Interviewer: The target is a DinB-like domain-containing protein from Bacteroidota, and the binder is a 68-residue minibinder.

Target sequence: MSSVRTNVDSIKNILLRDLDHLEKEIVNYQKEEDIWLIAQDIKNTAGHLTLHICGNLQHFLGSIIGKDGYVRQREEEFGCQPISSDMLLVEIQSTKSAIKHALEKISDEDLETIYPLEVFGKPMTFSYFLIHLTGHLMYHLGQINYHRRLLAS

Starting binder sequence: MTELEELMERVVAAARRWRRKNQAIYDFLAKQFVRLQKRIHGEPTEETIISDEEIARLRAYVAELEAQ

Structure prediction before any mutation:
Amino acid sequence: MSSVRTNVDSIKNILLRDLDHLEKEIVNYQKEEDIWLIAQDIKNTAGHLTLHICGNLQHFLGSIIGKDGYVRQREEEFGCQPISSDMLLVEIQSTKSAIKHALEKISDEDLETIYPLEVFGKPMTFSYFLIHLTGHLMYHLGQINYHRRLLAS
Amino acid sequence: MTELEELMERVVAAARRWRRKNQAIYDFLAKQFVRLQKRIHGEPTEETIISDEEIARLRAYVAELEAQ
Repeated sequence: MSSVRTNVDSIKNILLRDLDHLEKEIVNYQKEEDIWLIAQDIKNTAGHLTLHICGNLQHFLGSIIGKDGYVRQREEEFGCQPISSDMLLVEIQSTKSAIKHALEKISDEDLETIYPLEVFGKPMTFSYFLIHLTGHLMYHLGQINYHRRLLAS
Repeated sequence: MTELEELMERVVAAARRWRRKNQAIYDFLAKQFVRLQKRIHGEPTEETIISDEEIARLRAYVAELEAQ
């Protein structure tokens, strides 16, 4: 009998929480064009990082676990022309939906099993990789927060 | 889940499906998503708020896209 919030539910809620934070970051840019601005010595804009976060999660969770047919175009994540903030917001929502759908399919017992793709060149558990994905999202969210704050006048 | 929240989720699903097929459809659905979100979570201005009549038309349009 399950009577406690599962580890899968915890990972899901952390991912969804940080995607909510990402939405807030995007809407909080004072000038929409700044989302796409290269400044100082940074390599990637907040817009490209947002698309990268979304493509990463839709691929590794939506496509690989959820089998939802998403086809990743990683080059576009970093190389596309600017798109509107409305489009970024719908992309974030699509990512939240993919996460919910994918993680409904797995249980805490599945966390002990091997993730079906060797992302880092060796086998790893679902547990390890899902935790990695939370860190990956949070890392880039921090980059976006500082990008926005440094560009605010 | 409210009827507007359900419609918003259907708009997102349609946008995801059409993203690589038709940019104009994707752009339109993205705008409707944001308008729905504002109405649901609401500090709307009259210029940005989606009306009941527009919601009805959007619901019909989304159903049309889902049938394709």

Where do they meet?

Designer: The site centres on a helical stretch of the target from D86 to S94, where hydrophobic M87, L89 and V90 lie among polar residues. The binder faces it with helices 1 and 2. Every structure and binding outcome here is a prediction from a modelled interface, with nothing measured.

Interviewer: The first trial is R20H, in binder helix 1, where arginine rests against target Q73. Does the swap weaken or strengthen predicted binding?

Designer: It strengthens it, and this variant becomes the current lead. Histidine keeps the Q73 contact, while binder R16 gains packing against target Y70 and binder Y26 gains a hydrogen bond to the backbone of target M87. The shorter side chain may help indirectly, by letting other residues settle.

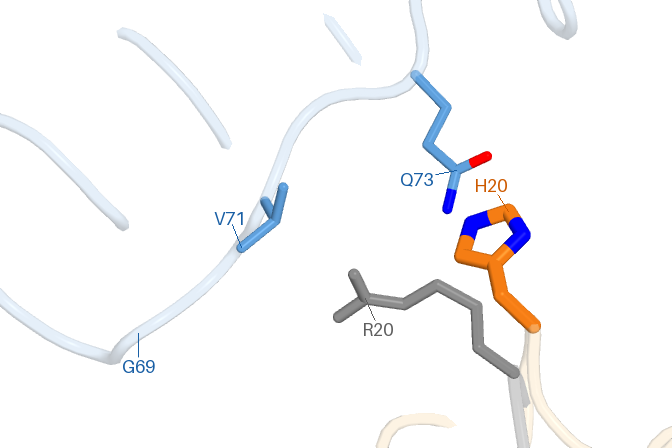
R20H, with the old side chain gray, the new one orange, and target G69, V71 and Q73 blue. These views use one predicted model apiece and draw its polar contacts as dashes; some don't hold up in repeat predictions, and the text doesn't count them.

Interviewer: Binder Q37, in helix 2, only grazes target E23 and Q93. Suppose Q37M goes in. What happens?

Designer: Predicted binding decreases sharply, so Q37 stays. The variant has no reliable bound arrangement, leaving no new contacts to read. Methionine may suit those polar neighbours poorly because it lacks glutamine's hydrogen-bonding amide.

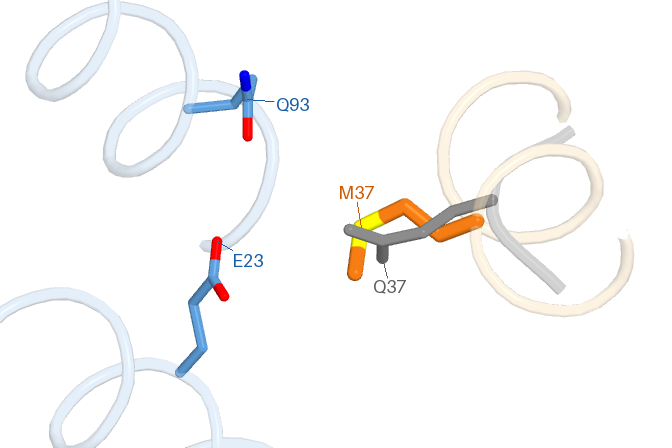
Q37M, shown with target E23 and Q93.

Interviewer: Binder V12, in helix 1, sits against target Q93 and S94. Does V12S give better predicted affinity than the current lead has?

Designer: No, the predicted affinity is far poorer, and valine is kept. The binder cannot be placed with confidence. Although those target residues are polar, valine's branched hydrocarbon probably supplies a close fit that the smaller serine cannot.

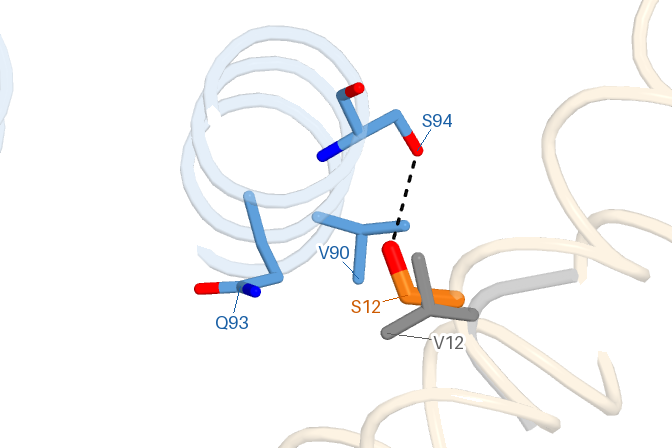
V12S, shown with target V90, Q93 and S94.

Interviewer: Binder Q23, in helix 2, brushes target I83 and M87. What happens to modelled affinity with Q23R?

Designer: Modelled affinity rises, and the swap joins R20H in the current lead. Arginine donates a hydrogen bond to the backbone of target P82. Its extra length likely lets it fasten onto a loop that glutamine only skims.

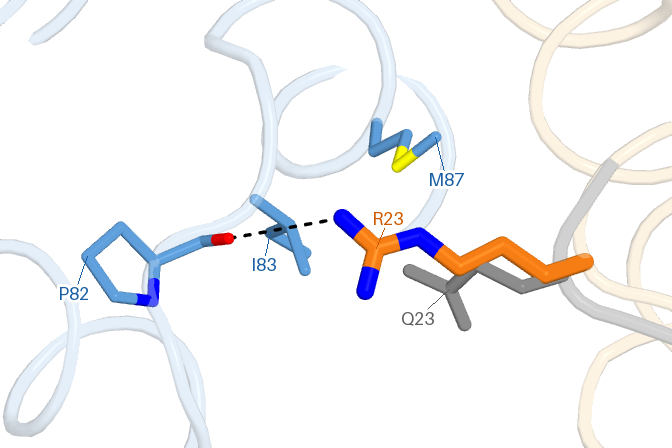
Q23R beside target P82, I83 and M87.

Interviewer: Back to binder V12 and its packing against target Q93 and S94. Should V12N be avoided?

Designer: Yes, predicted binding drops steeply, and the current lead stands. No dependable placement emerges. Asparagine is closer to valine in size than serine is, which suggests that shape or nonpolar character matters as well as volume.

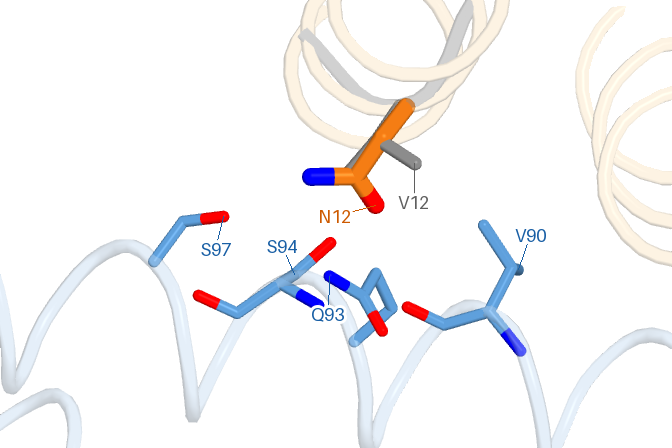
V12N laid onto the earlier design's pose, with target V90, Q93, S94 and S97.

Interviewer: Binder R16, in helix 1, hydrogen-bonds to target Q58, forms a salt bridge with D68 and lies against Y70 and S94. Does R16D weaken or strengthen predicted binding?

Designer: It weakens it greatly, so R16 remains. Aspartate manages only a hydrogen bond to target S94. Binder H20 also loses target Q73, and binder A30 loses target V90. The likely causes are shorter reach and a reversed charge, which cannot pair with the acidic D68.

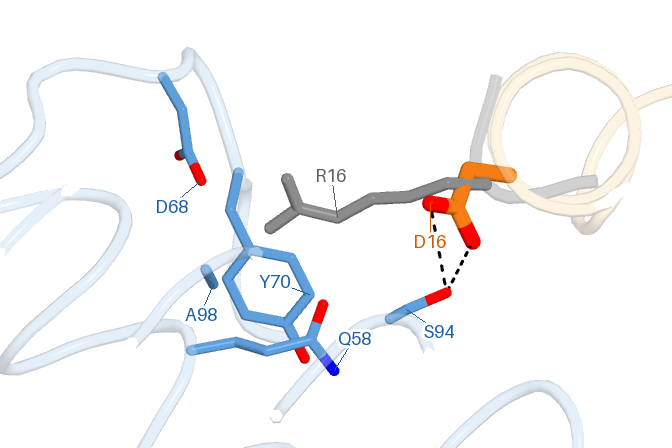
R16D among target Q58, D68, Y70, S94 and A98.

Interviewer: Next comes V12S again, replacing the binder valine that meets target Q93 and S94. What happens this time?

Designer: Predicted binding again decreases sharply, and valine stays. There is still no trustworthy bound structure, so the hydrogen bond added by binder R23 apparently cannot compensate.

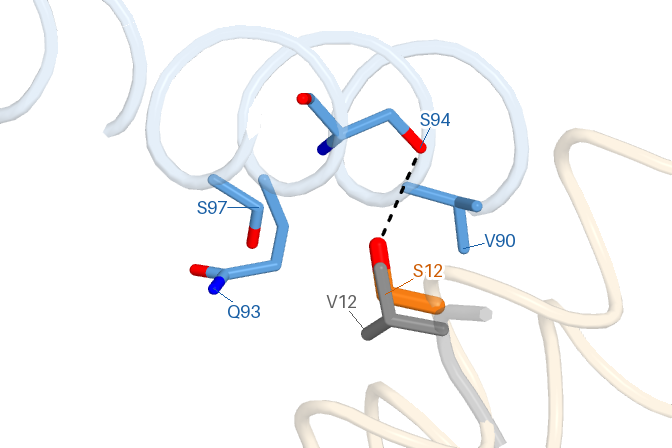
V12S, shown with target V90, Q93, S94 and S97.

Interviewer: Binder H41, in helix 2, has no consistent contact with the target. Does H41K give better computed affinity than the current lead has?

Designer: Yes, computed affinity is better, and H41K is carried forward with R20H/Q23R. Lysine shows no lasting contact in this comparison either, but binder Q37 gains a hydrogen bond to target E23, and binder R23 gains packing against target M87. A positive charge may be welcome near the acidic E23, though that is an inference.

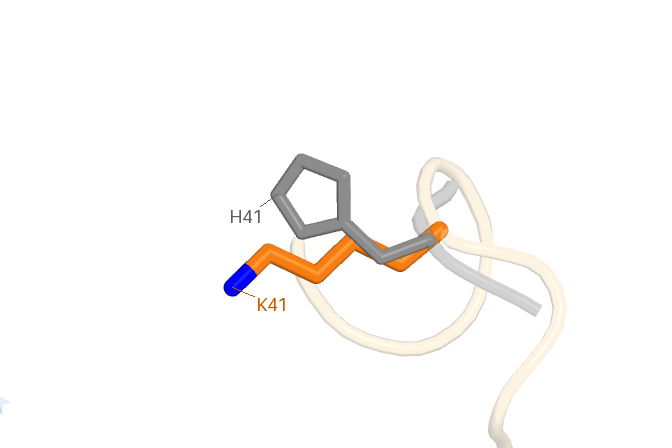
H41K, with no target residue close enough to be drawn.

Interviewer: Binder Y26, in helix 2, lies against target M87 and V90 and hydrogen-bonds to E91 and the M87 backbone. What happens to predicted affinity with Y26G?

Designer: It rises, making R20H/Q23R/Y26G/H41K the current lead. Glycine hardly reaches M87, but binder A15 now meets target M87 and V90, and binder R16 also meets V90. In exchange, R16 gives up target D68 and Y70, and binder H20 leaves target Q73. Removing the ring seems to let helix 1 settle onto the hydrophobic patch. A side chain can make attractive contacts and still obstruct a better fit.

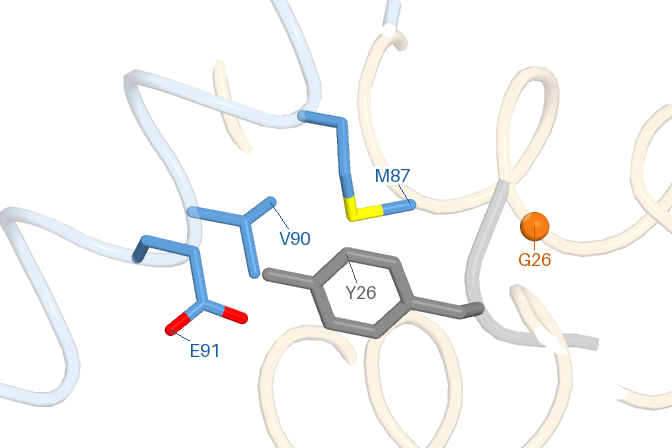
Y26G beside target M87, V90 and E91.

Interviewer: In the current lead, binder V12 rests on target Q93. Should V12W be avoided?

Designer: Yes, expected binding drops a long way, so valine is retained. Tryptophan touches target V90, Q93 and S97 and hydrogen-bonds to S94, so the contacts alone don't explain the loss. Its bulk may strain the fit. Together with serine and asparagine, it suggests a position suited to something compact and nonpolar.

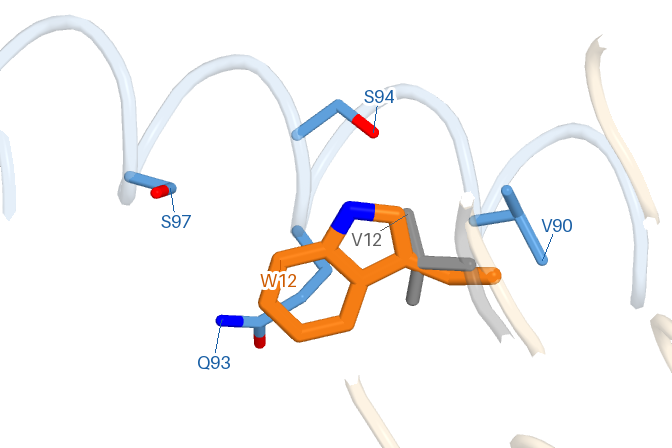
V12W among target V90, Q93, S94 and S97.

Interviewer: Its neighbour in helix 1, binder V11, has no regular partner on the target. Does V11I weaken or strengthen predicted binding?

Designer: Neither; the prediction is about steady, and the swap is not kept. Isoleucine finds no partner either, although binder V12 picks up target V90. An extra carbon away from the contact surface probably matters little.

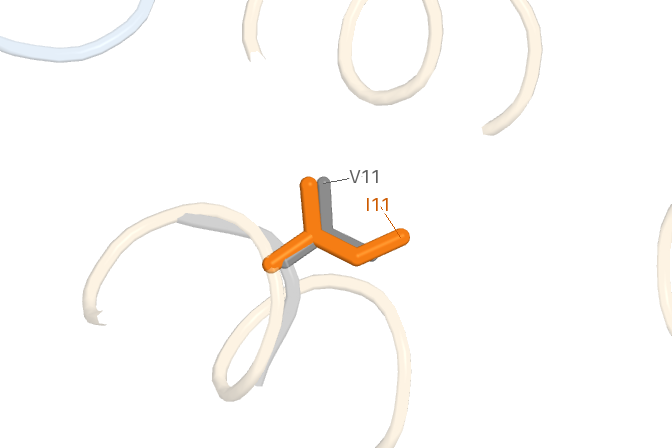
V11I, with no target residue near enough to be shown.

Interviewer: Binder R19, in helix 1, now leans on target I83 and M87. Suppose R19K is introduced. What happens?

Designer: Predicted binding stays roughly put, and the current lead keeps R19. Lysine holds on to M87, loses I83 and forms a salt bridge with target E91. The new charge pair may simply offset the lost packing.

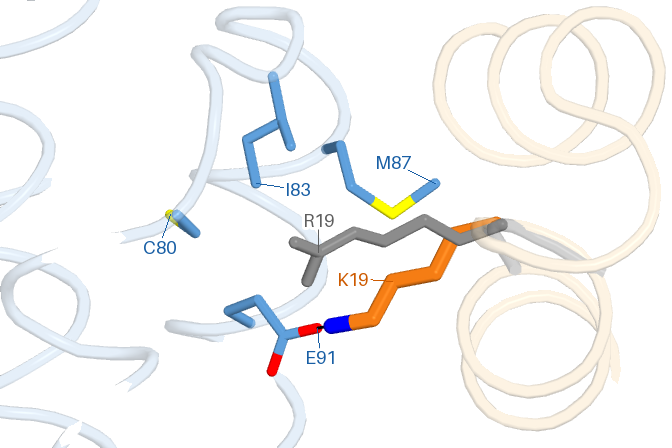
R19K, shown with target C80, I83, M87 and E91.

Interviewer: Binder G26 makes only glancing contact with target M87. Does G26L give better modelled affinity than the current lead has?

Designer: No, modelled affinity is much poorer, so glycine stays. Leucine presses against M87, but binder A15 loses target M87 and V90, and binder R16 loses V90. Those are the very contacts that appear when tyrosine is removed, supporting the idea that bulk here holds helix 1 away from the patch.

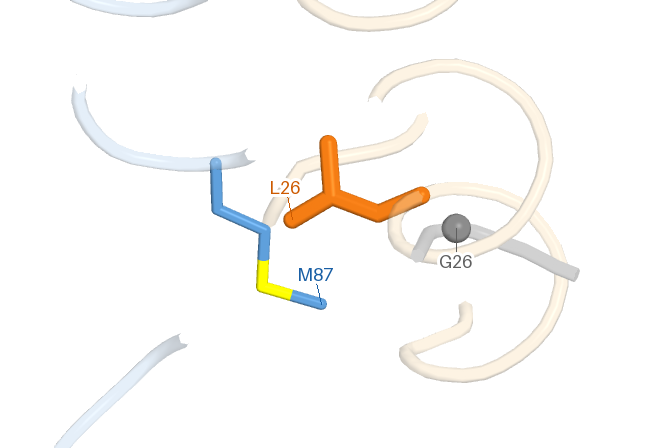
G26L beside target M87.

Interviewer: Binder F33, in helix 2, nestles against target L89, V90 and Q93. What happens to predicted affinity with F33I?

Designer: It falls heavily, and F33 is kept. The variant has no convincing position on the target. Isoleucine is hydrophobic too, so the broad, flat ring probably covers this surface in a way that a smaller branched side chain cannot.

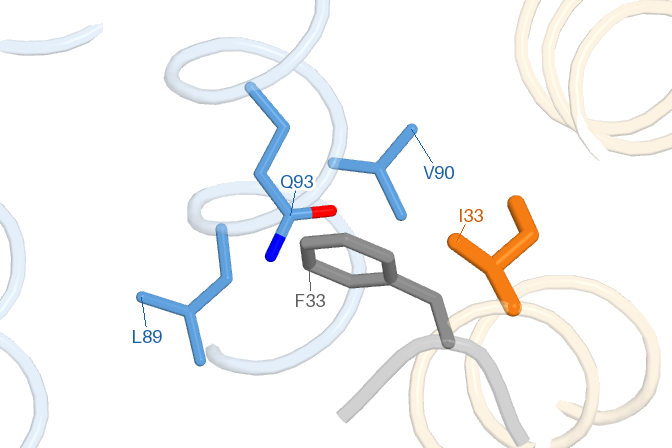
F33I, shown with target L89, V90 and Q93.

Interviewer: Binder R23 hydrogen-bonds to the backbone of target P82. Should R23K be avoided?

Designer: Not necessarily; it is predicted to be about neutral, though R23 stays in the current lead. Lysine makes no persistent target contact, so that hydrogen bond looks dispensable here. The earlier gain over glutamine may owe something to positive charge, which lysine and arginine share.

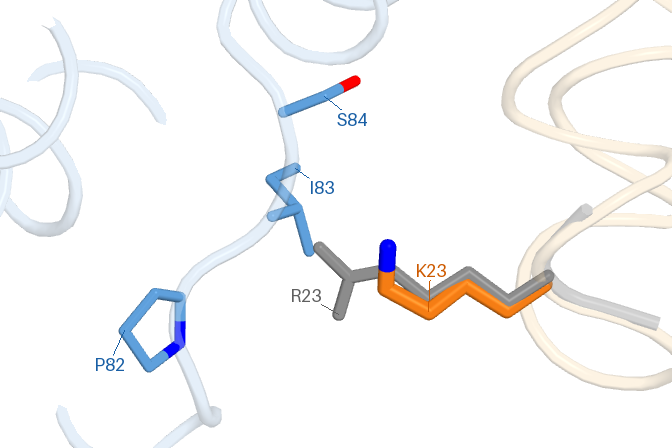
R23K beside target P82, I83 and S84.

Interviewer: Binder H20 now has no stable target contact. Does H20R, which restores the starting residue, weaken or strengthen predicted binding?

Designer: Neither; predicted binding is about the same, and histidine remains. Arginine forms a salt bridge with target E76, perhaps too exposed to water to add much. Histidine's earlier advantage may depend on how the binder sits when Y26 is present.

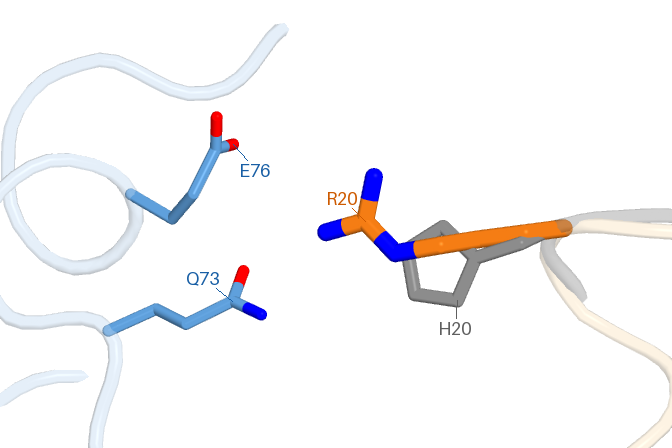
H20R, shown with target Q73 and E76.

Interviewer: Which design comes out best overall?

Designer: The one carrying R20H/Q23R/Y26G/H41K. Its predicted binding is far better than the starting design's, and its interface is modelled with confidence.

Final binder sequence: MTELEELMERVVAAARRWRHKNRAIGDFLAKQFVRLQKRIKGEPTEETIISDEEIARLRAYVAELEAQ

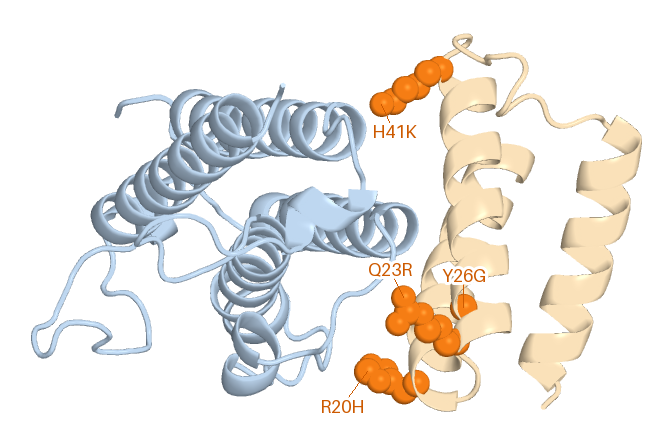
The whole final complex, with the target pale blue, the binder pale orange and the side chains that differ from the start as orange spheres.

Interviewer: What does this target want from a binder?

Designer: The predictions favor close packing around target M87, L89, V90 and Q93. On the binder, that means a compact, nonpolar valine at 12, an aromatic ring at 33, and glycine at 26, which appears to leave room for A15 to reach the patch. Binder A30 and V34 add packing around target D86, and binder D27 hydrogen-bonds to target S84, though no swap tests those three or A15.

Around that core, they favor long polar or positive side chains. In the final model, binder R16 hydrogen-bonds to target Q58 and S94 and pairs with E91. Binder Q37 hydrogen-bonds to target E23. This model also shows binder K41 in a salt bridge with E23, although that contact is not consistently seen and the like charge of target K96 is close by. Arginine and lysine serve about equally at binder positions 19 and 23, as do histidine and arginine at 20 in the final setting, and valine and isoleucine at 11.

The predictions argue against small polar residues or tryptophan at binder position 12, aspartate at 16, bulk at 26, isoleucine at 33 and methionine at 37. Above all, they favor side chains that let both helices sit against the target together, even when a larger residue would make more contacts of its own.